# Mutating an antibody against a DUF2493 domain-containing protein

A helix, neighbouring strands and their loops formed the surface this antibody Fv covered on its target, a DUF2493 domain-containing protein.

Target sequence: MKLLVCGGRDFMDRNIVFEVLDGVHAKRRIEVIIHGCARGADRLAGQWAKARGVLCAEVEAHWAAHGKGAGPRRNRAMLSLGPDGVVAFPGGDGTLNMIRIAEEAGIKVWLPCGMPEYKPTAPAGR

Starting antibody: VH: QVQLQESGPGLVKPSQTLSLTCSFSGFSSPLFFEGIGWIRQPSGKGLEWLAHIYNHGGVYYNPSLKSRLTISKDTSKNQVSLKITSVTAADTAVYFCAHEFFFGAGFDYWGQGTLVTVSS VL: DIQMTQSTSSLSASVGDRVTITCRASQSIGDYLNWYQQKPGKAVKLLIYYASNLDSGVPSRFSGSGSGTDYTLTISSLQQEDFATYFCQQDLGNSATFGQGTKLEIK

Here is the predicted structure of the unmutated complex.
């Protein structure tokens, strides 16, 4: 399974990231972690992959070249790698963008810690 | 090791609020509970998903029933509760709680179910 | 809303038969489909998750296949203990939905 991991740059709970990814890995083997090279959730997912001998595919945002558009461009590039699913840890607008475009692409998004600002489908027709 | 057990009133009168509790044990970590869902089955009928709560408080409801449903958790007691308001005979069913480990894993542990009858 | 349809409500079969149970989704669900077994007086049991993965402890005679909107559960050689009701369930959306169930009966 190719698993995209995203979340906030201030999400620093290593134990949560490792427990979640260990749980996923035990039920369905993770062959590649895809992440966006940010601090926080992305870095922790990379550390998990290193600790478990799992491959990483890292997609860096180029802020100098694209300004505010660098995050969304990086997020769409990660989708072009063909992830089988997305795990999203709590985060801000960049994480919400990743969730939204993954759902638009028909890719399952899992929110192990929730996301209070995000309502992926409104009840009764949205 | 992992166990889920439903408890409920058995008999409820029409128009009252049905309250159900799922008690769970045998989990070694708070994150082991990725979500608890409620599913019901009227006699001789199929399974109907009602609601789901994730460990960190995200909630989802069956859209056709959402106005009548409230799911909540009490982490200090390892319990998840479901309330259904304004019950009718159509709410007579066996009620199950079930655990979902992660996305795409399905409901991997189920309780035995508790029968609730709505009758005057 | 993703609707799950099991067009066959009941099947009759004999021990040793190969049995196929089908399930159709109202839209593509990306293999986010699970199969469950229910017997009277017993807890519901997960058999297959993500279309084709056997849950732990499930006998190898059970298999899942399909993609997109069309999925199947196959029992390669039916055993006495396999007479039960089988449900599919989609796991893509924000609301889990079950098929109506297929009851497998002794012929």
């Amino acid at each position: 399974m190719k698993l995209l991991v995203c979340g906030g740059r201030d999400f620093m709970d290593r134990n949560i990231v490792f427990e979640v990814l260990d749980g996923v890995h035990a039920k369905r083997r993770i062959e590649v972690i895809i992440h966006g090279c940010a601090r926080g959730a992305d870095r922790l997912a990379g550390q998990w992959a290193k600790a478990r001998g799992v491959l990483c595919a890292e997609v860096e945002a180029h802020w100098a070249a694209h300004g505010k558009g660098a995050g969304p461009r990086r997020n769409r590039a990660m989708l072009s790698l063909g992830p089988d699913g997305v795990v999203a840890f709590p985060g801000g607008d960049g994480t919400l963008n990743m969730i939204r475009i993954a759902e638009e692409a028909g890719i399952k998004v899992w929110l192990p810690c929730g996301m209070p600002e995000y309502k992926p489908t409104a009840p009764a027709g949205r | 090791q992992v166990q889920l057990q439903e408890s409920g009133p058995g008999l409820v009168k029409p128009s009252q609020t049905l309250s159900l509790t799922c008690s769970f044990s045998g989990f070694s970590s708070p994150l082991f509970f990725e979500g608890i869902g409620w599913i019901r089955q009227p006699s001789g009928k199929g399974l109907e998903w009602l609601a789901h709560i994730y460990n960190h408080g995200g909630v989802y409801y069956n859209p056709s029933l959402k106005s009548r449903l409230t799911i909540s958790k009490d982490t200090s007691k390892n319990q998840v509760s479901l309330k259904i308001t304004s019950v009718t005979a159509a709410d007579t069913a066996v009620y199950f709680c079930a655990h979902e480990f992660f996305f795409g894993a399905g409901f991997d542990y189920w309780g035995q179910g508790t029968l609730v009858t709505v009758s005057s | 809303d993703i609707q799950m349809t099991q067009s066959t409500s009941s099947l009759s079969a004999s021990v040793g038969d190969r049995v196929t149970i089908t399930c159709r989704a109202s839209q593509s669900i990306g293999d986010y489909l699970n199969w469950y077994q229910q017997k009277p007086g017993k807890a519901v049991k997960l058999l297959i998750y993500y279309a084709s993965n056997l849950d732990s402890g499930v006998p190898s005679r059970f298999s899942g296949s399909g993609s997109g909107t069309d999925y199947t559960l196959t029992i390669s050689s039916l055993q006495q203990e396999d007479f039960a009701t089988y449900f599919c369930q989609q796991d893509l959306g924000n609301s889990a939905t079950f098929g109506q169930g297929t009851k497998l009966e002794i012929k």

Every structure and outcome here came from a computer prediction, not a measurement. Each design was made from, and compared with, the template, meaning the best design so far. Numbering runs sequentially along each chain.

## Heavy F101N and light D55W

Heavy F101N with light D55W made predicted binding weaker. Neither this design nor the starting antibody could be placed reliably on the target, so contacts offered no explanation. The start remained the template.

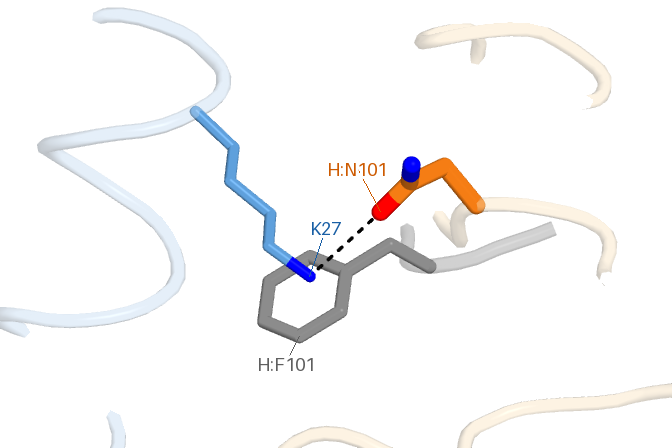
Heavy F101N near target K27, with the old side chain gray, the new one orange and the target blue. These views use one predicted model apiece and draw its polar contacts as dashes; the description keeps to bonds found in a majority of the models.

## Heavy P30K/E34Q and light G93I

The modelled grip of the heavy P30K/E34Q, light G93I variant tightened. A credible binding position emerged, although none of the new residues touched the target consistently. Their effect may have been indirect, perhaps through loop shape. This became the template.

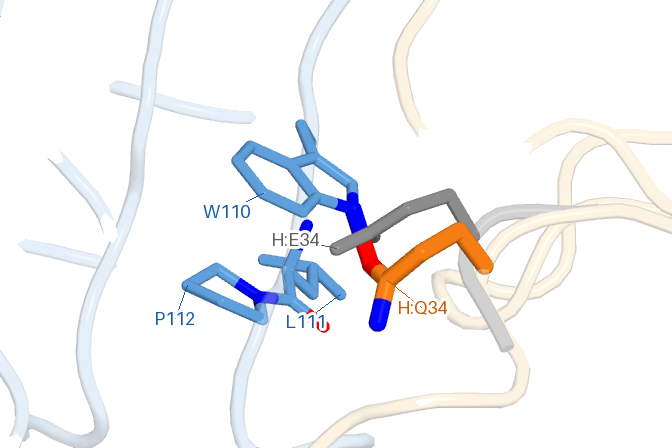
Heavy E34Q with target W110, L111 and P112.

## Heavy L31Y/Q34A/V59K/F103L

Heavy L31Y/Q34A/V59K/F103L was flagged for a large predicted affinity loss. Heavy L31 had rested on target P112, and heavy F103 on target G85, K108 and W110, while the other two positions lacked stable contacts. The mutant's placement was too uncertain to single out a cause, and the template stayed.

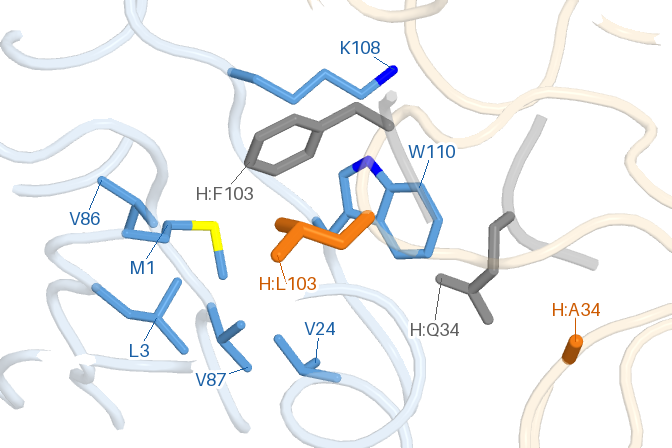
Heavy Q34A/F103L with target V24, K108 and W110.

## Heavy L31Y/F103L/A105G and light L92Y

Heavy L31Y/F103L/A105G with light L92Y seemed to help predicted binding. The antibody shifted, and heavy Y31 left target P112 for I16, E19, V20 and C113. In CDR-H3, heavy L103 found a hydrophobic partner in target V24. The backbones of heavy L103, heavy G105 and light Y92 hydrogen-bonded to target R28, K27 and K108, respectively.

This became the template. Since it included heavy L31Y/F103L, the previous loss may have involved heavy Q34A or V59K.

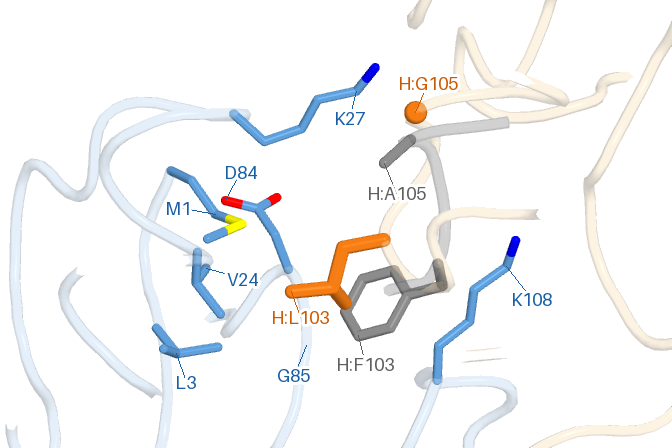
Heavy F103L/A105G with target V24, K27 and K108.

## Heavy Y54T and light D55E

Heavy Y54T with light D55E made predicted binding stronger. In CDR-H2, heavy Y54 had lacked a lasting contact, whereas the smaller threonine hydrogen-bonded to the backbone of target P112. Light E55 preserved the salt bridge to target K27, while a shift pulled heavy Y31 off target I16 and V20. Either mutation could have mattered, and both entered the template.

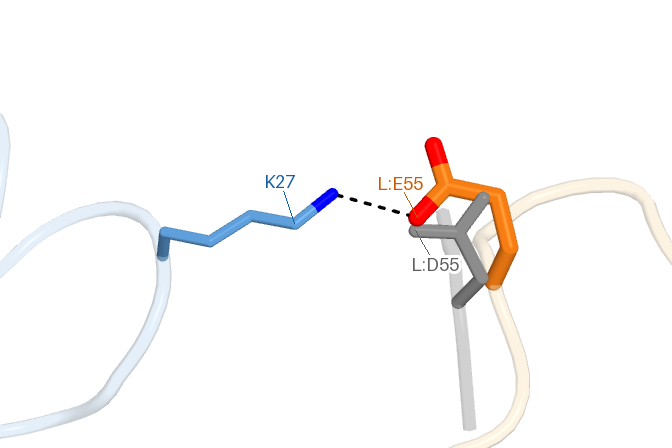
Light D55E beside target K27.

## Heavy T54D/L103F and light Y92L

The computed grip of the heavy T54D/L103F, light Y92L variant loosened. Heavy D54 lost the hydrogen bond to target P112, and light L92 lost the one to target G106. Heavy F103 spread onto target M1, L3, G85 and V87 as the antibody moved, but broader packing apparently did not compensate. The template stood.

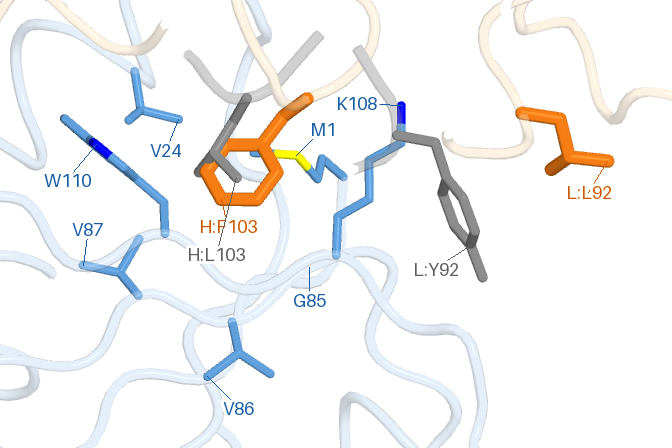
Heavy L103F and light Y92L with target M1, V87, K108 and W110.

## Heavy F32N/Q34I

Heavy F32N/Q34I was flagged for a large drop in expected affinity. In CDR-H1, heavy F32 had lain across the target helix at D22, G23 and A26, and asparagine gave up that contact. Heavy I34 still touched target W110, making the missing ring the more visible suspect. Neither mutation was kept.

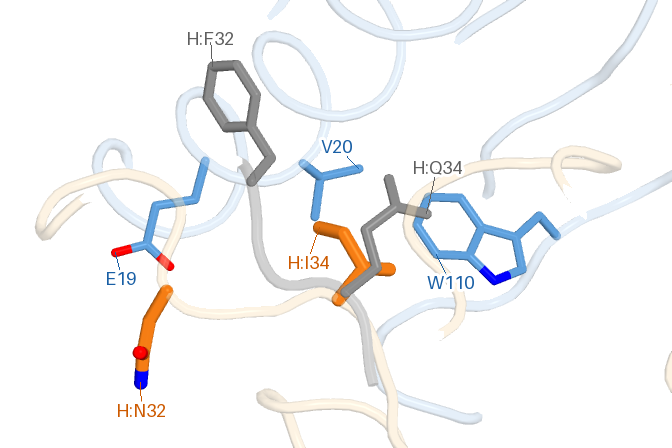
Heavy F32N/Q34I with target E19, V20 and W110.

## Heavy Q34M/H56N/G57D/G105A

Heavy Q34M/H56N/G57D/G105A seemed to hurt modelled binding badly. Heavy H56 had touched target I16 and hydrogen-bonded to E19, but in the shifted complex asparagine met target L111 instead. Heavy D57 found no stable partner, while heavy M34 stayed on target W110 and heavy A105 pressed against target K27. Losing histidine's hold on the helix plausibly contributed. The template stayed.

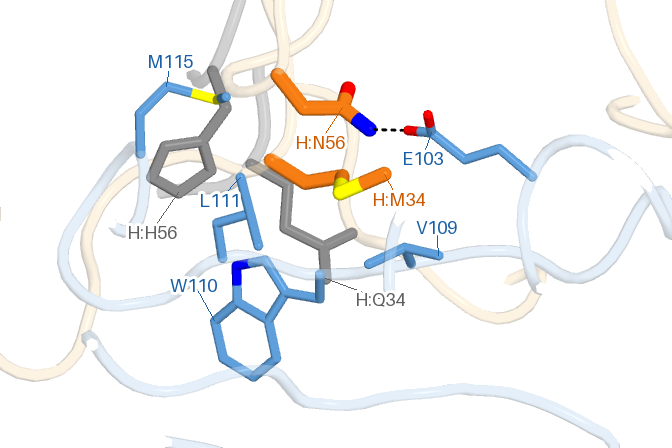
Heavy Q34M/H56N with target V109, W110 and L111.

## Heavy G58N/G104S and light Y32F/Y49N

Heavy G58N/G104S with light Y32F/Y49N made computed binding weaker. Heavy N58 gained a hydrogen bond to target Y118, and heavy S104 only grazed the surface. Light Y32 and Y49 had hydrogen-bonded to the target backbone at D84 and K27, respectively. Their replacements did not, suggesting that the tyrosine hydroxyls mattered. The design was dropped.

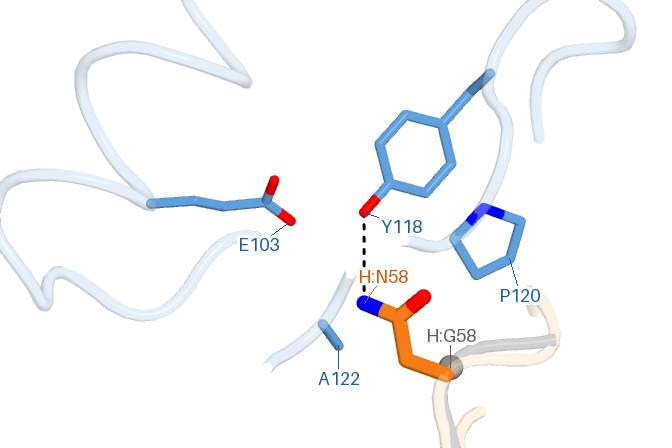
Heavy G58N with target Y118 and P120.

## Heavy F32K/Y60W/F101E

The predicted grip of the heavy F32K/Y60W/F101E variant loosened. Heavy K32 traded the ring's helix packing for a salt bridge to target E19. Heavy W60 reached target L111, heavy E101 touched target K27 without forming a salt bridge, and heavy Q34 left target W110. Charge may have been a poor substitute for aromatic packing, and the template held.

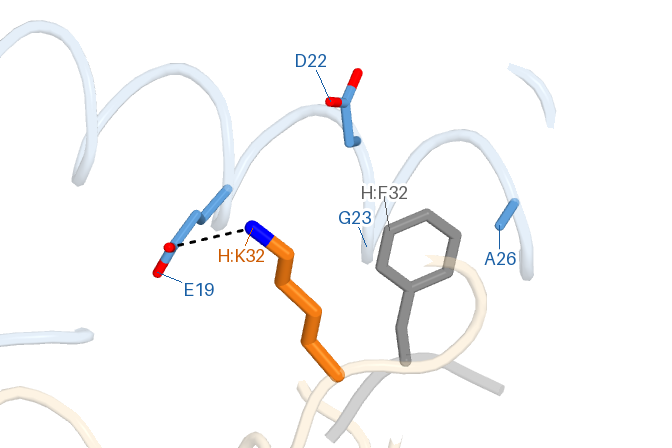
Heavy F32K with target E19, D22, G23 and A26.

## Heavy F102G/L103K and light Q27G/Y92L

Heavy F102G/L103K with light Q27G/Y92L was flagged for a steep predicted affinity loss. Heavy F102 and L103 had both leaned on target W110, and the mutant had no dependable placement. Removing a ring and putting charge into that hydrophobic patch probably contributed, though the light mutations could not be excluded. Nothing was carried forward.

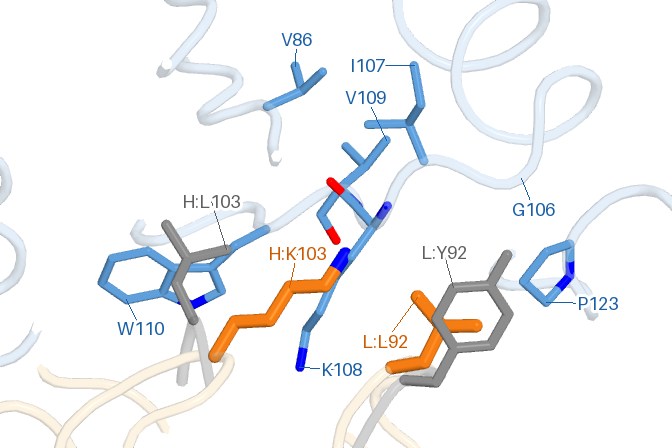
Heavy L103K and light Y92L, overlaid on the template complex, with target G106, K108 and W110.

## Heavy G104A and light Y50K

Heavy G104A with light Y50K seemed to hurt predicted binding. In CDR-L2, light K50 exchanged packing against target R28 for a salt bridge to D84, while heavy A104 still only brushed target R28. The antibody shifted, breaking hydrogen bonds from heavy L103 to target R28 and light Y49 to target K27. Those losses perhaps outweighed the new bridge, and the template stayed.

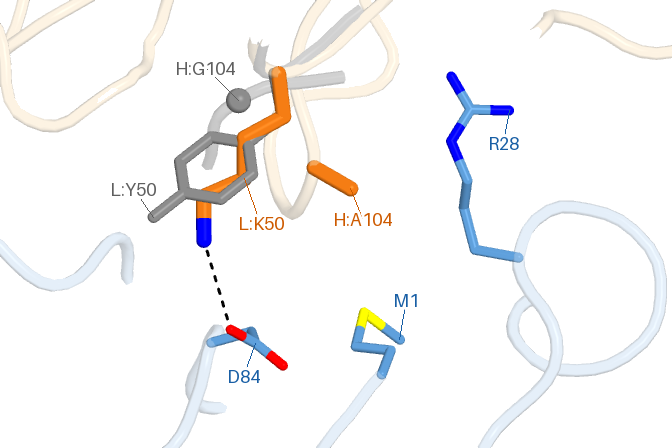
Light Y50K and heavy G104A with target M1, R28 and D84.

## Heavy F32Y/Y60F

Heavy F32Y/Y60F made little difference to modelled binding. Heavy Y32 covered target D22, G23 and A26 as phenylalanine had, suggesting either ring suited the helix. Heavy F60 added contacts with target L111 and Y118 without evident benefit. The template was retained.

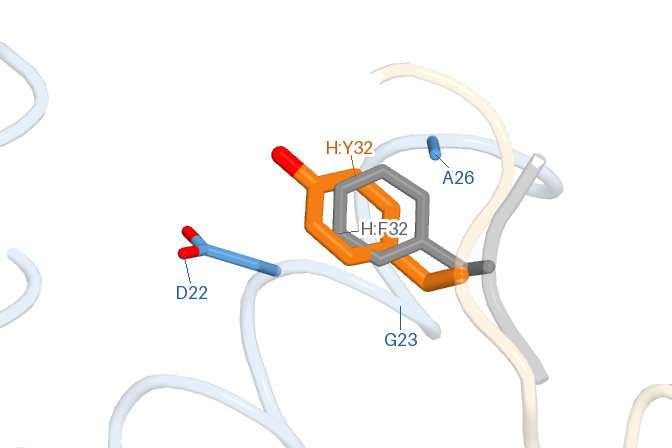
Heavy F32Y with target D22, G23 and A26.

## Heavy E100V and light Y92L

The predicted grip of the heavy E100V, light Y92L variant tightened. Restoring leucine in CDR-L3 swapped a hydrogen bond to target G106 for packing against target K108. Heavy position 100 had no persistent target contact before or after, so any benefit from removing its charge was presumably indirect. This became the template.

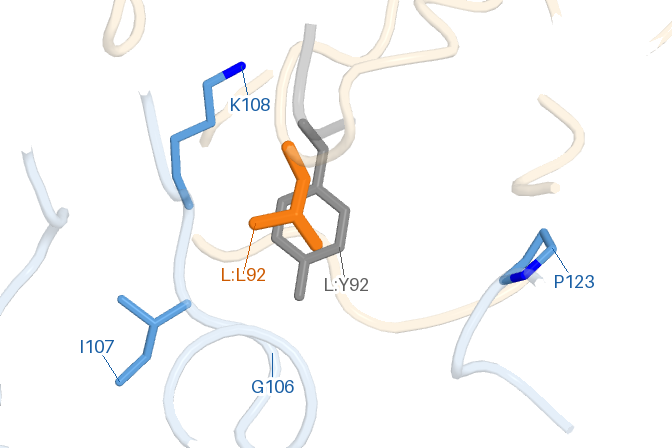
Light Y92L with target G106, I107 and K108.

## Heavy F32H/D108Y and light Y49D

Heavy F32H/D108Y with light Y49D was flagged for lower predicted affinity. Heavy H32 retained only G23 on the target helix, and heavy Y108 remained at the fringe. In the framework, light D49 formed a salt bridge to target K27 but surrendered tyrosine's hydrogen bond. Hydrogen bonds to target E19 and R28 also disappeared, possibly adding to the cost. The template stood.

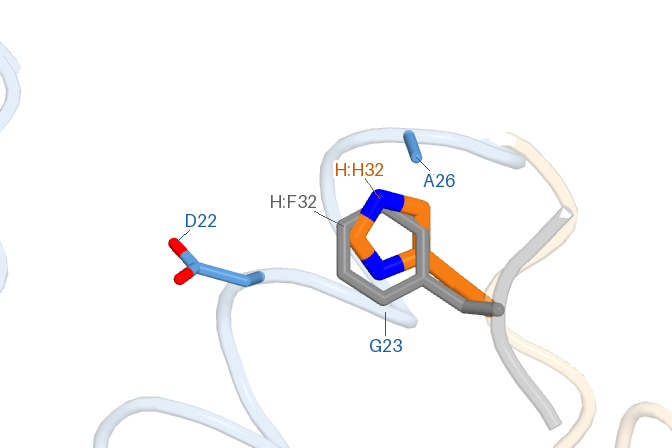
Heavy F32H with target D22, G23 and A26.

## Heavy G58L and light Q27L

Heavy G58L with light Q27L seemed to hurt computed binding severely. Heavy G58 had skimmed target L111 through G114, whereas leucine met target P120. The antibody moved, separating heavy T54 from target P112. With light position 27 making no regular contact, added bulk in CDR-H2 was the likelier cause. Both mutations were discarded.

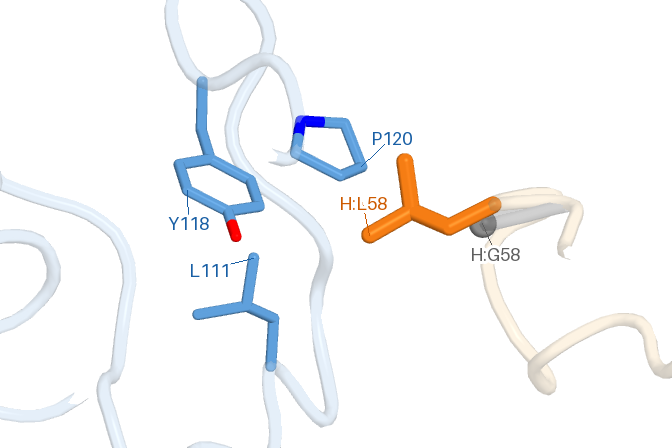
Heavy G58L with target L111, Y118 and P120.

## Heavy H56R/Y60F and light D91Y/N94L

Heavy H56R/Y60F with light D91Y/N94L made predicted binding much weaker. In the template, heavy H56 and Y60 hydrogen-bonded to target E19 and L111, respectively, and light D91 formed a salt bridge with target K108. Disrupting these together may have been costly, but the mutant gave no trustworthy complex to inspect. The template stayed.

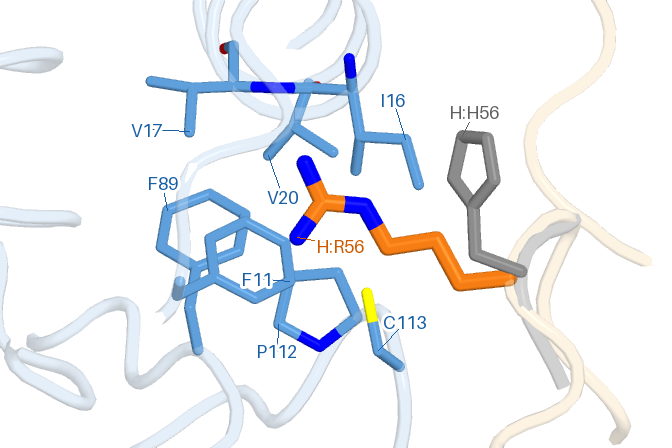
Heavy H56R, overlaid on the template complex, with target I16, V20 and C113.

## The resulting antibody

The best design came from the heavy E100V, light Y92L step and was predicted to bind far better than the start. It carried heavy P30K/L31Y/E34Q/Y54T/E100V/F103L/A105G and light D55E/G93I.

Final antibody: VH: QVQLQESGPGLVKPSQTLSLTCSFSGFSSKYFFQGIGWIRQPSGKGLEWLAHITNHGGVYYNPSLKSRLTISKDTSKNQVSLKITSVTAADTAVYFCAHVFFLGGGFDYWGQGTLVTVSS VL: DIQMTQSTSSLSASVGDRVTITCRASQSIGDYLNWYQQKPGKAVKLLIYYASNLESGVPSRFSGSGSGTDYTLTISSLQQEDFATYFCQQDLINSATFGQGTKLEIK

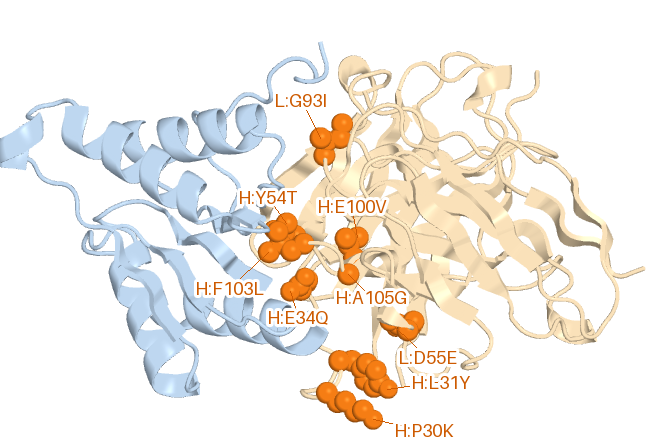
The final complex, with the target pale blue, the antibody pale orange and side chains that differ from the start as orange spheres.

## What this target wanted

Because mutations came in groups, individual preferences remained inferences. The predictions favored phenylalanine or tyrosine at heavy 32 against the target helix, with hydrophobic heavy F102 and L103 joining heavy Q34 around target W110. In CDR-H2, they favored hydrogen bonds from heavy T54 to the target P112 backbone and from heavy N55 and H56 to target E19.

On the light chain, they favored acidic E55 and D91 opposite target K27 and K108, plus tyrosines at light 32, 49 and 50 around target K27, R28 and D84. They disfavored designs that enlarged heavy G58, put charge at heavy 103, or traded an interface aromatic for a new salt bridge.